Student: A tyrosine stands out on an exposed strand of our target, a DUF4864 domain-containing protein from Rhodocytophaga. We start with a 69-residue minibinder.

Target: MLIHLSIDQPMPSPDILPQQVVAIQLKALQDNDETNTGISITFNFAAPDNKAYTGPLDKFIQLVKNPVYAPLLNFKKCEVNKIHIEGDEAQQIVIITDQTGKKSAFLFSLSKQQNGPYQNCWMTDSVIRLAYEDKLVKA

Starting binder: MELILDLRDLSELLAVLFFLMKNKNVTPFAMITESDNGKKYRIIVKFNSDVPDEEIKRIKERLYRILKQ

The predicted pose of the binder on its target:
Amino acid sequence: MLIHLSIDQPMPSPDILPQQVVAIQLKALQDNDETNTGISITFNFAAPDNKAYTGPLDKFIQLVKNPVYAPLLNFKKCEVNKIHIEGDEAQQIVIITDQTGKKSAFLFSLSKQQNGPYQNCWMTDSVIRLAYEDKLVKA
Amino acid sequence: MELILDLRDLSELLAVLFFLMKNKNVTPFAMITESDNGKKYRIIVKFNSDVPDEEIKRIKERLYRILKQ
Repeated sequence: MLIHLSIDQPMPSPDILPQQVVAIQLKALQDNDETNTGISITFNFAAPDNKAYTGPLDKFIQLVKNPVYAPLLNFKKCEVNKIHIEGDEAQQIVIITDQTGKKSAFLFSLSKQQNGPYQNCWMTDSVIRLAYEDKLVKA
Repeated sequence: MELILDLRDLSELLAVLFFLMKNKNVTPFAMITESDNGKKYRIIVKFNSDVPDEEIKRIKERLYRILKQ
């Protein structure tokens, strides 16, 4: 009989700052492998309305692997700005350099949950790709 | 009608985006351009059709205050 050991995944917590929520997701996506555990961790931090729209997890995996979002997977490096927080809302821009050296930018929008099982936890409402023009790297 | 805003840094970009994304009368489009001299930050503000001139004026005044601060 094969015993399957579950690895505890990061989950939202009131002790996790919004920039740390983004950092956890970026690290998970960078280290994503054939099991898609990194994408699963990212989905843990999706706010309920986001999960309802992008889920279930199998659908979310396909969305992240779409060419628009795929640069977030296994990227070479990322640059983040200082997070912008107003009340219970936060935004952070992430610039991704993929393995080919191509850059892309993403806007992470987060909110602190007001009720439910993750009350007072920061969670991701959306990730939107921004226009990025890199005049240093022209292919 | 469109406005083009050239912003000094990412902090201004996010502050302006935060305001514009909450406004039902506009559709913001943010662009980051990287060159040898660093990054440029630009927002193109597209006013939706049928927005009254008075509301356009109020949005411009608010943008001016955000950029002045």

How do they meet?

Tutor: The binder's second strand pairs with the target strand carrying that residue, Tyr132, while its first helix lies across the target's His84, Gln91 and Ile93. All structures and outcomes here are computed, not measured. Each round is compared with the reference, the best design so far.

Student: The first round is K22T, in the binder's first helix. What happens?

Tutor: Computed binding goes down sharply. Lys22 forms a salt bridge with the target's Glu89, and the variant has no reliable docked position. Short, neutral threonine presumably cannot replace that link.

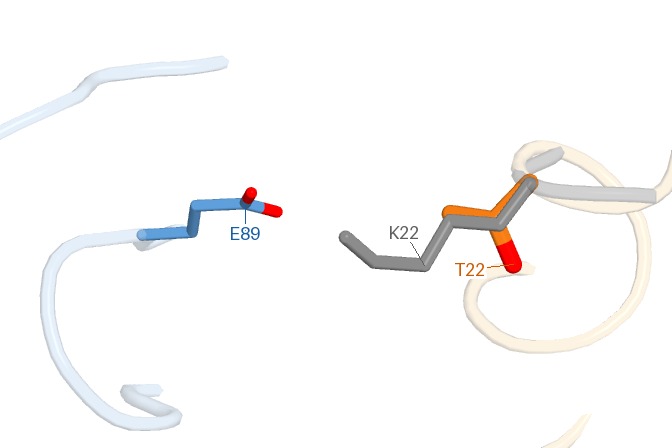
K22T overlaid on the reference pose near Glu89, with the old side chain gray, the new one orange and target residues blue. The close-ups each come from a single predicted structure, whose polar contacts are dashed; the text counts only contacts that most of the models share.

Student: And A30E, on the second strand?

Tutor: That also sends computed binding far down. Ala30 only grazes the target's Leu130 and Ala131, and with glutamate the complex becomes uncertain. A larger, charged group may fit poorly beside the paired strands.

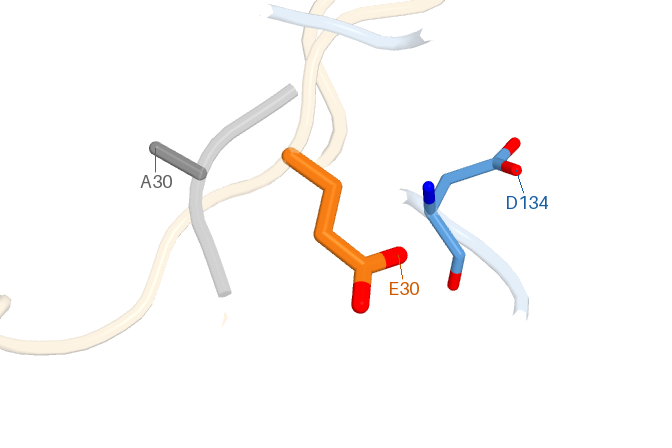
A30E with the target's Asp134.

Student: What about I32L, on the same strand?

Tutor: Computed binding goes down a long way, leaving no trustworthy pose. Ile32 rests against the target's Tyr132 and makes backbone hydrogen bonds with Ala131 and Glu133. Its beta-branched shape favors strands, which may be what leucine lacks.

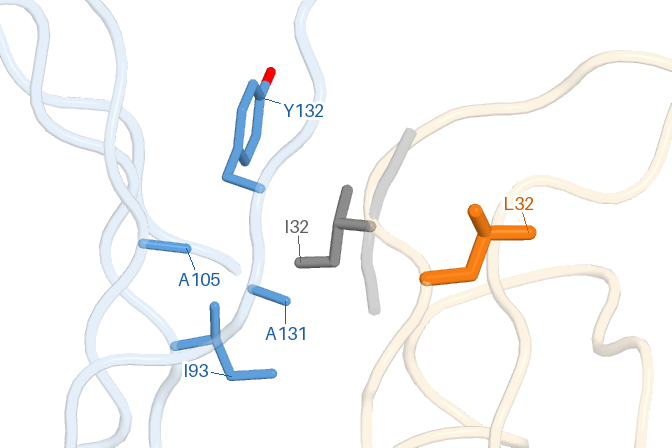
I32L overlaid on the reference pose, with Ile93, Ala105, Ala131 and Tyr132.

Student: What does K39R do on the third strand?

Tutor: Computed binding goes up, making this the reference. Arginine keeps lysine's salt bridge to the target's Glu79, though it loses contact with Ile95 and sits near the positive Lys103. The binder's Glu34 also gains contact with Asp134. Arginine's broad charged tip may engage Glu79 better.

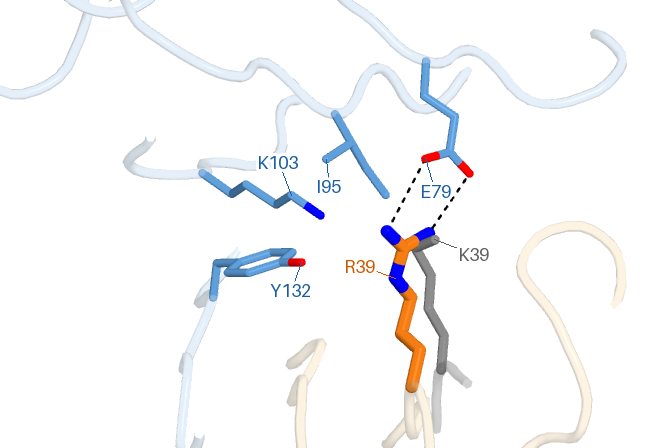
K39R with Glu79, Ile95, Lys103 and Tyr132.

Student: And reversing that charge with R39E?

Tutor: Down goes computed binding, steeply, and the binder finds no dependable placement. Glutamate could relieve repulsion from the target's Lys103, but it would face the negative Glu79, which probably matters more.

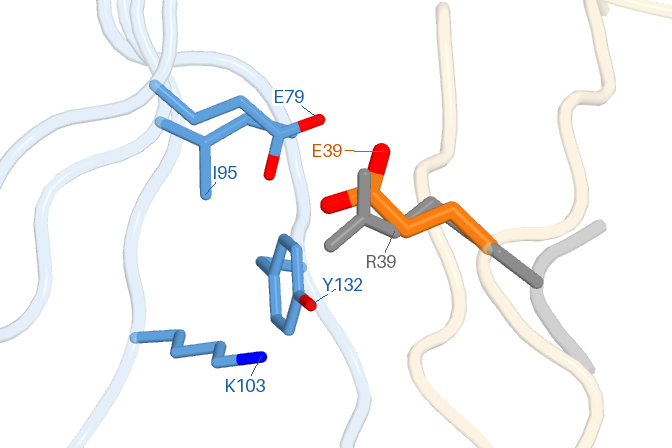
R39E overlaid on the reference pose, with Glu79, Ile95, Lys103 and Tyr132.

Student: How does S11D fare, in the first helix?

Tutor: Computed binding goes up, and Asp11 joins the reference. Serine hardly reaches the target's Asn81, whereas aspartate hydrogen-bonds to it and to the backbone of Lys82. The binder's Leu10 adds a backbone hydrogen bond to Asn81, although Glu34 loses its Asp134 contact. The carboxylate seems to secure the helix against this loop.

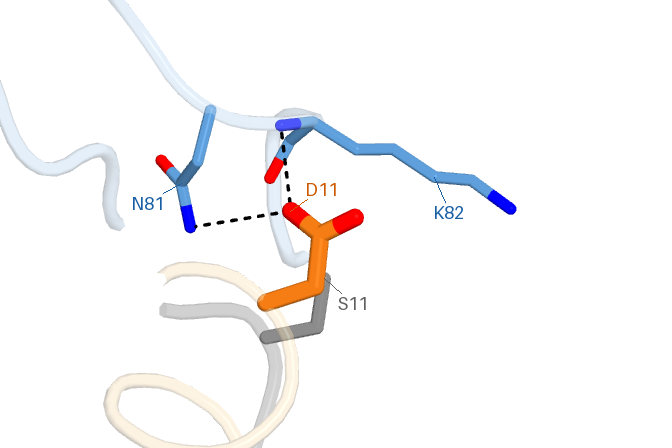
S11D with Asn81 and Lys82.

Student: Next is L10H/F18T/M31N, spanning helix and strand.

Tutor: Computed binding goes down heavily. His10 hydrogen-bonds to the target's Asn81 and Lys82 but lacks leucine's Ile95 contact, and the binder's Asp11 loses its hydrogen bonds. Thr18 keeps Gln91 but gives up His84 and Glu86, while Asn31 still meets Ala131. Lost hydrophobic cover is a plausible cause, but no single mutation can be blamed.

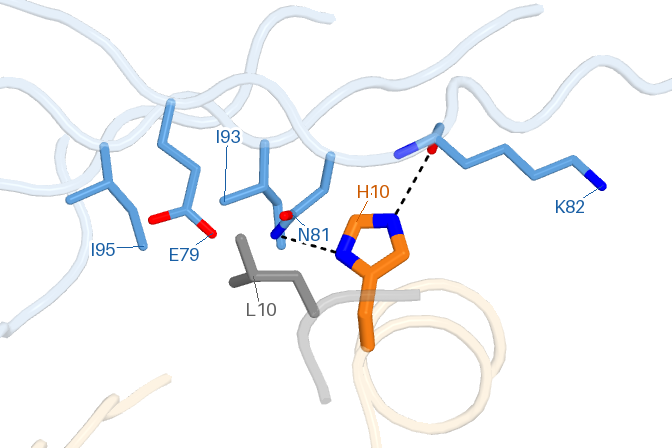
L10H with Glu79, Asn81, Lys82, Ile93 and Ile95.

Student: What about K22V/S35Q/R39N, which includes a loop position?

Tutor: There is a large step down in computed binding, with no convincing complex. Ser35 only brushes the target's Lys135, so I suspect the other mutations, which remove the charges pairing with Glu89 and Glu79.

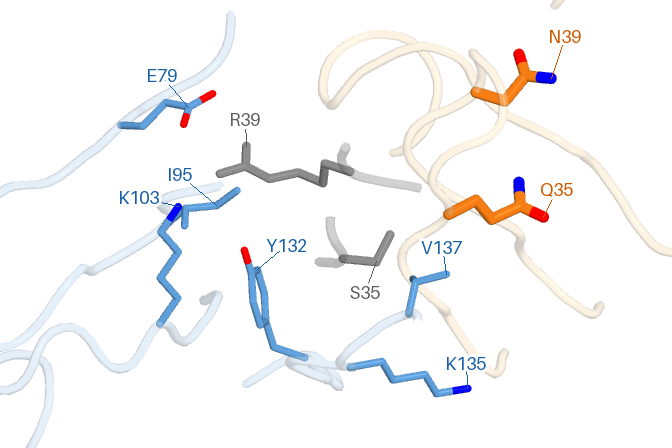
R39N and S35Q overlaid on the reference pose, with Glu79, Ile95, Lys103, Tyr132, Lys135 and Val137.

Student: And L14F, in the first helix?

Tutor: It takes computed binding far down. Like leucine, phenylalanine touches the target's His84, Gln91 and Ile93, but it trades Gln92 for Leu107. Nearby, the binder's Leu10 loses its hydrogen bond to Asn81, Leu13 loses Ile93 and Phe18 loses Glu86. Despite gains elsewhere, the ring probably pushes the helix out of place.

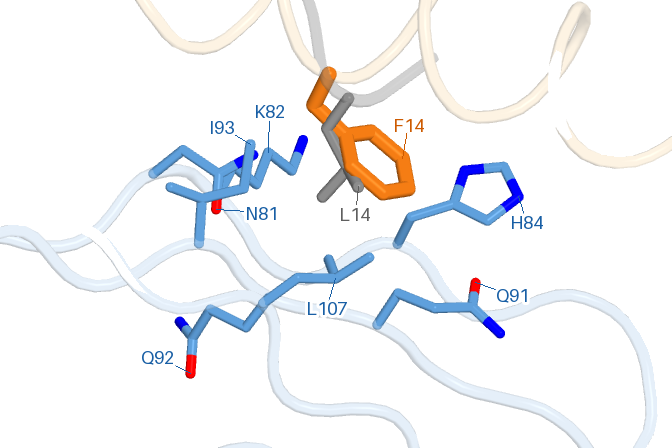
L14F with Asn81, Lys82, His84, Gln91, Gln92, Ile93 and Leu107.

Student: What does R39Q give?

Tutor: Computed binding goes down markedly. Glutamine hydrogen-bonds to the target's Tyr132 and avoids the like charge of Lys103, but loses the Glu79 salt bridge and the Ile95 contact arginine makes in the reference. Together with R39E, this suggests the position needs a positive charge.

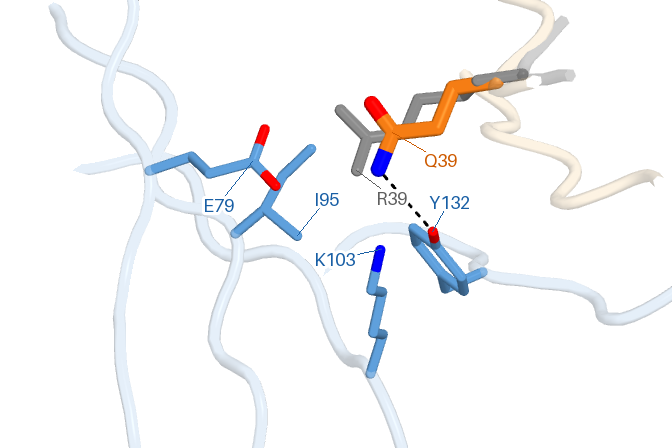
R39Q with Glu79, Ile95, Lys103 and Tyr132.

Student: Then L17E/K22S/I32V?

Tutor: Computed binding goes a long way down, and the docking is unreliable. In the helix, a charge replaces Leu17, which skims the target's hydrophobic Leu107, and Lys22's salt bridge is forfeited. Valine also offers Tyr132 less surface than isoleucine. Any of these could contribute.

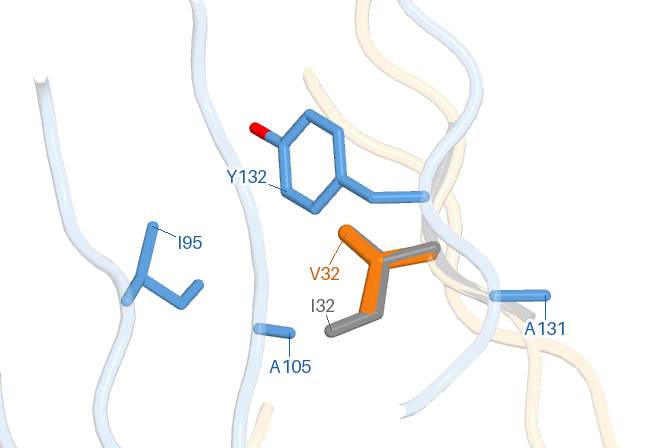
I32V with Ile95, Ala105, Ala131 and Tyr132.

Student: How about L13V, in the first helix?

Tutor: Computed binding goes down. Both side chains touch the target's Ile93, so the contacts don't explain it. Valine's shorter reach or weaker preference for helices might.

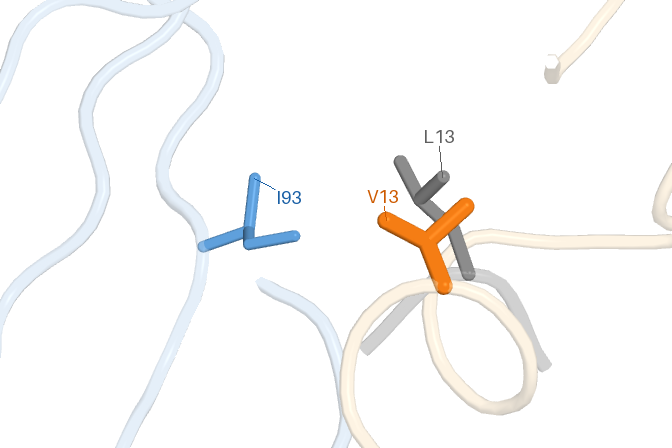
L13V with Ile93.

Student: And the combination L13V/D36Y/R39E?

Tutor: Here computed binding goes down drastically, without a settled pose. The binder's loop residue Asp36 has no consistent partner in the reference. The other mutations are each unfavorable alone, so we learn little about tyrosine.

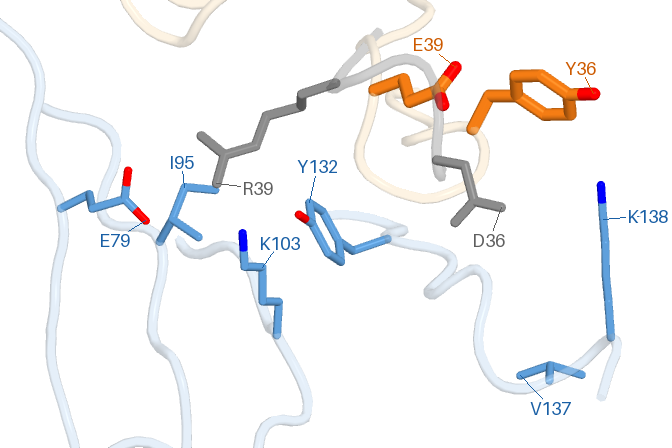
R39E and D36Y with Glu79, Ile95, Lys103, Tyr132, Val137 and Lys138.

Student: What comes of L10K/F18K/I32W?

Tutor: Computed binding goes down severely, and no clear binding mode emerges. Lysines replace the hydrophobic side chains covering the target's Ile93, Ile95 and His84, while tryptophan may crowd the strand pairing at Tyr132. Their effects cannot be separated.

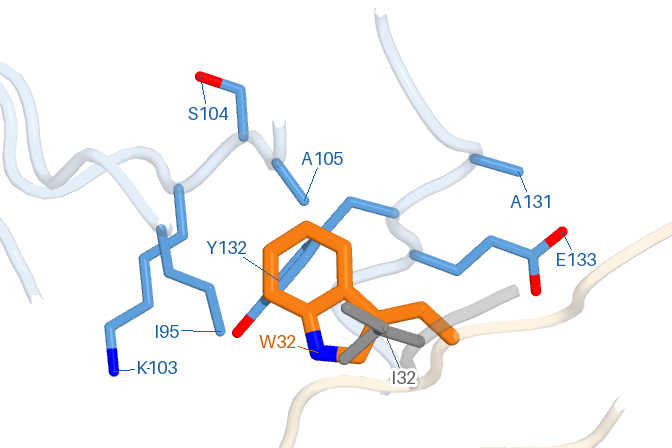
I32W overlaid on the reference pose, with Ile95, Lys103, Ser104, Ala105, Ala131, Tyr132 and Glu133.

Student: What about M31K, on the second strand?

Tutor: Computed binding holds about level, so the reference stays. Lysine keeps methionine's contact with the target's Ala131 and adds a salt bridge to Glu133. An exposed ion pair competes with water, which may explain why it adds so little.

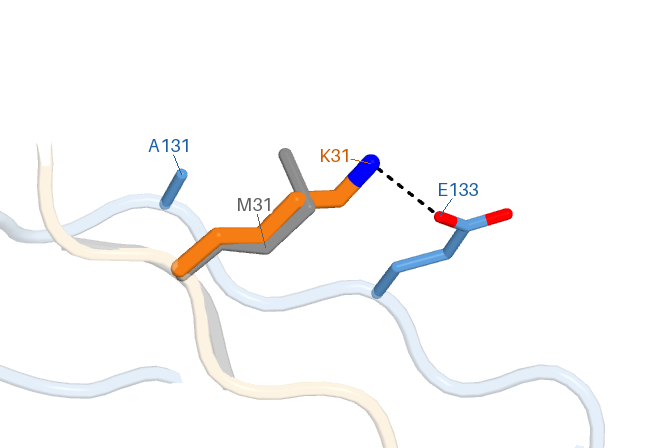
M31K with Ala131 and Glu133.

Student: And A15L/F18L/M31L?

Tutor: Computed binding goes up, and all three leucines enter the reference. Leu15 leans on the target's His84, which alanine scarcely reaches. Leu18 keeps His84 and Gln91 but releases Glu86, and Leu31 adds Glu133 to its Ala131 contact. The binder's Lys22 switches from Glu89 to Glu86, and Arg39 hydrogen-bonds to Tyr132, while Leu14 loses His84 and Leu10 its hydrogen bond. The fit may be snugger overall, but the credit belongs to the set.

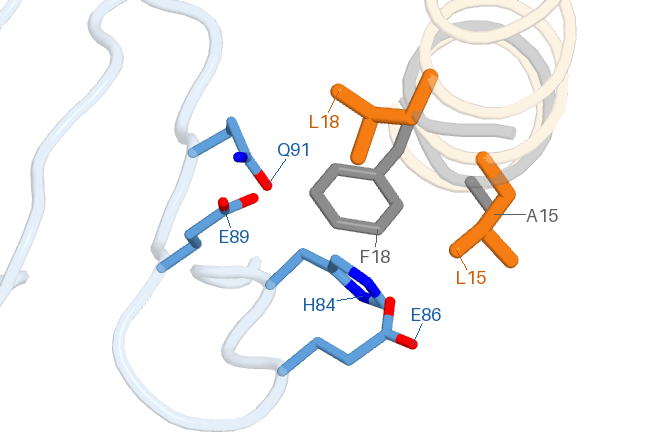
F18L and A15L with His84, Glu86, Glu89 and Gln91.

Student: How does L18F/K22R/G38E compare?

Tutor: Computed binding is essentially unchanged, and the reference stands. Phe18 adds the target's Glu86 and Glu89 to its contacts, Arg22 pairs with Glu89 instead of Glu86, and Glu38, in a binder loop, finds no regular partner. Either positive side chain seems workable at position 22.

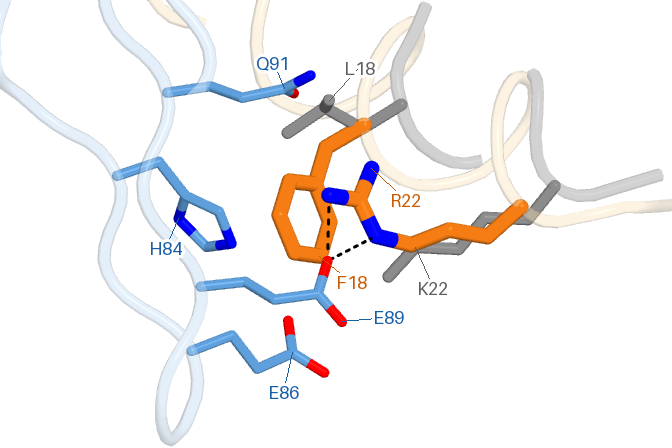
L18F and K22R with His84, Glu86, Glu89 and Gln91.

Student: And L14G/L18F/D36N?

Tutor: Computed binding stays about the same, so we keep the reference. Gly14 gives up leucine's packing against the target's Gln91 and Ile93, Asn36 just grazes Leu136, and the binder's Asp11 loses its Asn81 hydrogen bond. Phe18's wider reach, to Glu86 and Glu89, may compensate. In this combination at least, Leu14 looks dispensable.

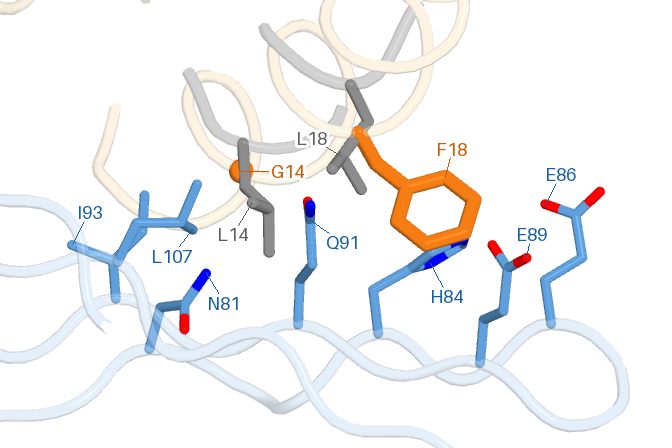
L18F and L14G with Asn81, His84, Glu86, Glu89, Gln91, Ile93 and Leu107.

Student: What happens with L13M/L18F/A30G?

Tutor: Computed binding goes down. Met13 still touches the target's Ile93, Phe18 again reaches Glu86 and Glu89, Lys22 returns to Glu89, and Gly30 gains a backbone hydrogen bond with Ala131. The contacts offer no clear explanation. Phe18 is tolerated in other combinations, so the added flexibility of methionine or glycine may be responsible.

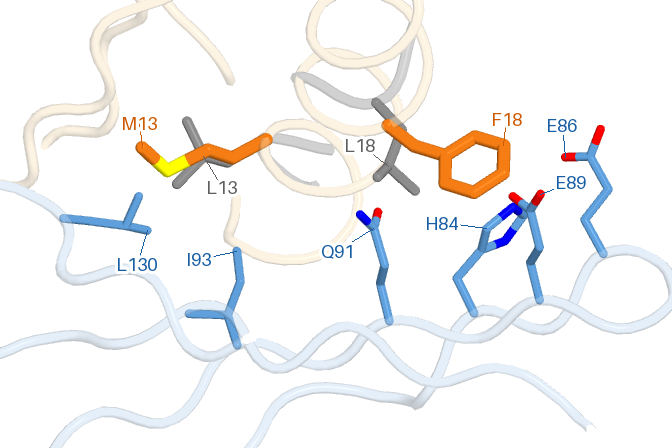
L18F and L13M with His84, Glu86, Glu89, Gln91, Ile93 and Leu130.

Student: Which design comes out best overall?

Tutor: The one carrying S11D/A15L/F18L/M31L/K39R. Its computed binding is far above the start, and its interface is confidently predicted.

Final binder: MELILDLRDLDELLLVLLFLMKNKNVTPFALITESDNGRKYRIIVKFNSDVPDEEIKRIKERLYRILKQ

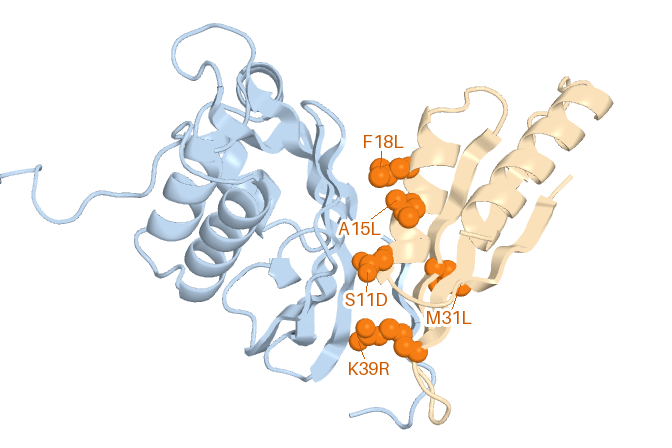
The final complex, with the target pale blue, the binder pale orange and side chains that differ from the start as orange spheres.

Student: So what does this target want from a binder?

Tutor: The predictions favor a strand pairing with the target's Ala131, Glu133 and Lys135, with the binder's Ile32 and Glu34 against Tyr132 and Glu34 bridging to Lys103. Alongside it, they favor a hydrophobic helix face: leucines at binder positions 10, 13 and 14 over the target's Ile93, and at 15 and 18 against His84, though phenylalanine also serves at 18. Position 31 accepts leucine, methionine or lysine.

Around that core, they favor aspartate at binder position 11 for the target's Asn81 and Lys82, a positive side chain at 22 for Glu86 or Glu89, and arginine at 39 for Glu79. They argue against removing either positive charge, adding an aromatic ring at 14 or glutamate at 30, and even modest shape changes such as valine at 13 or leucine at 32.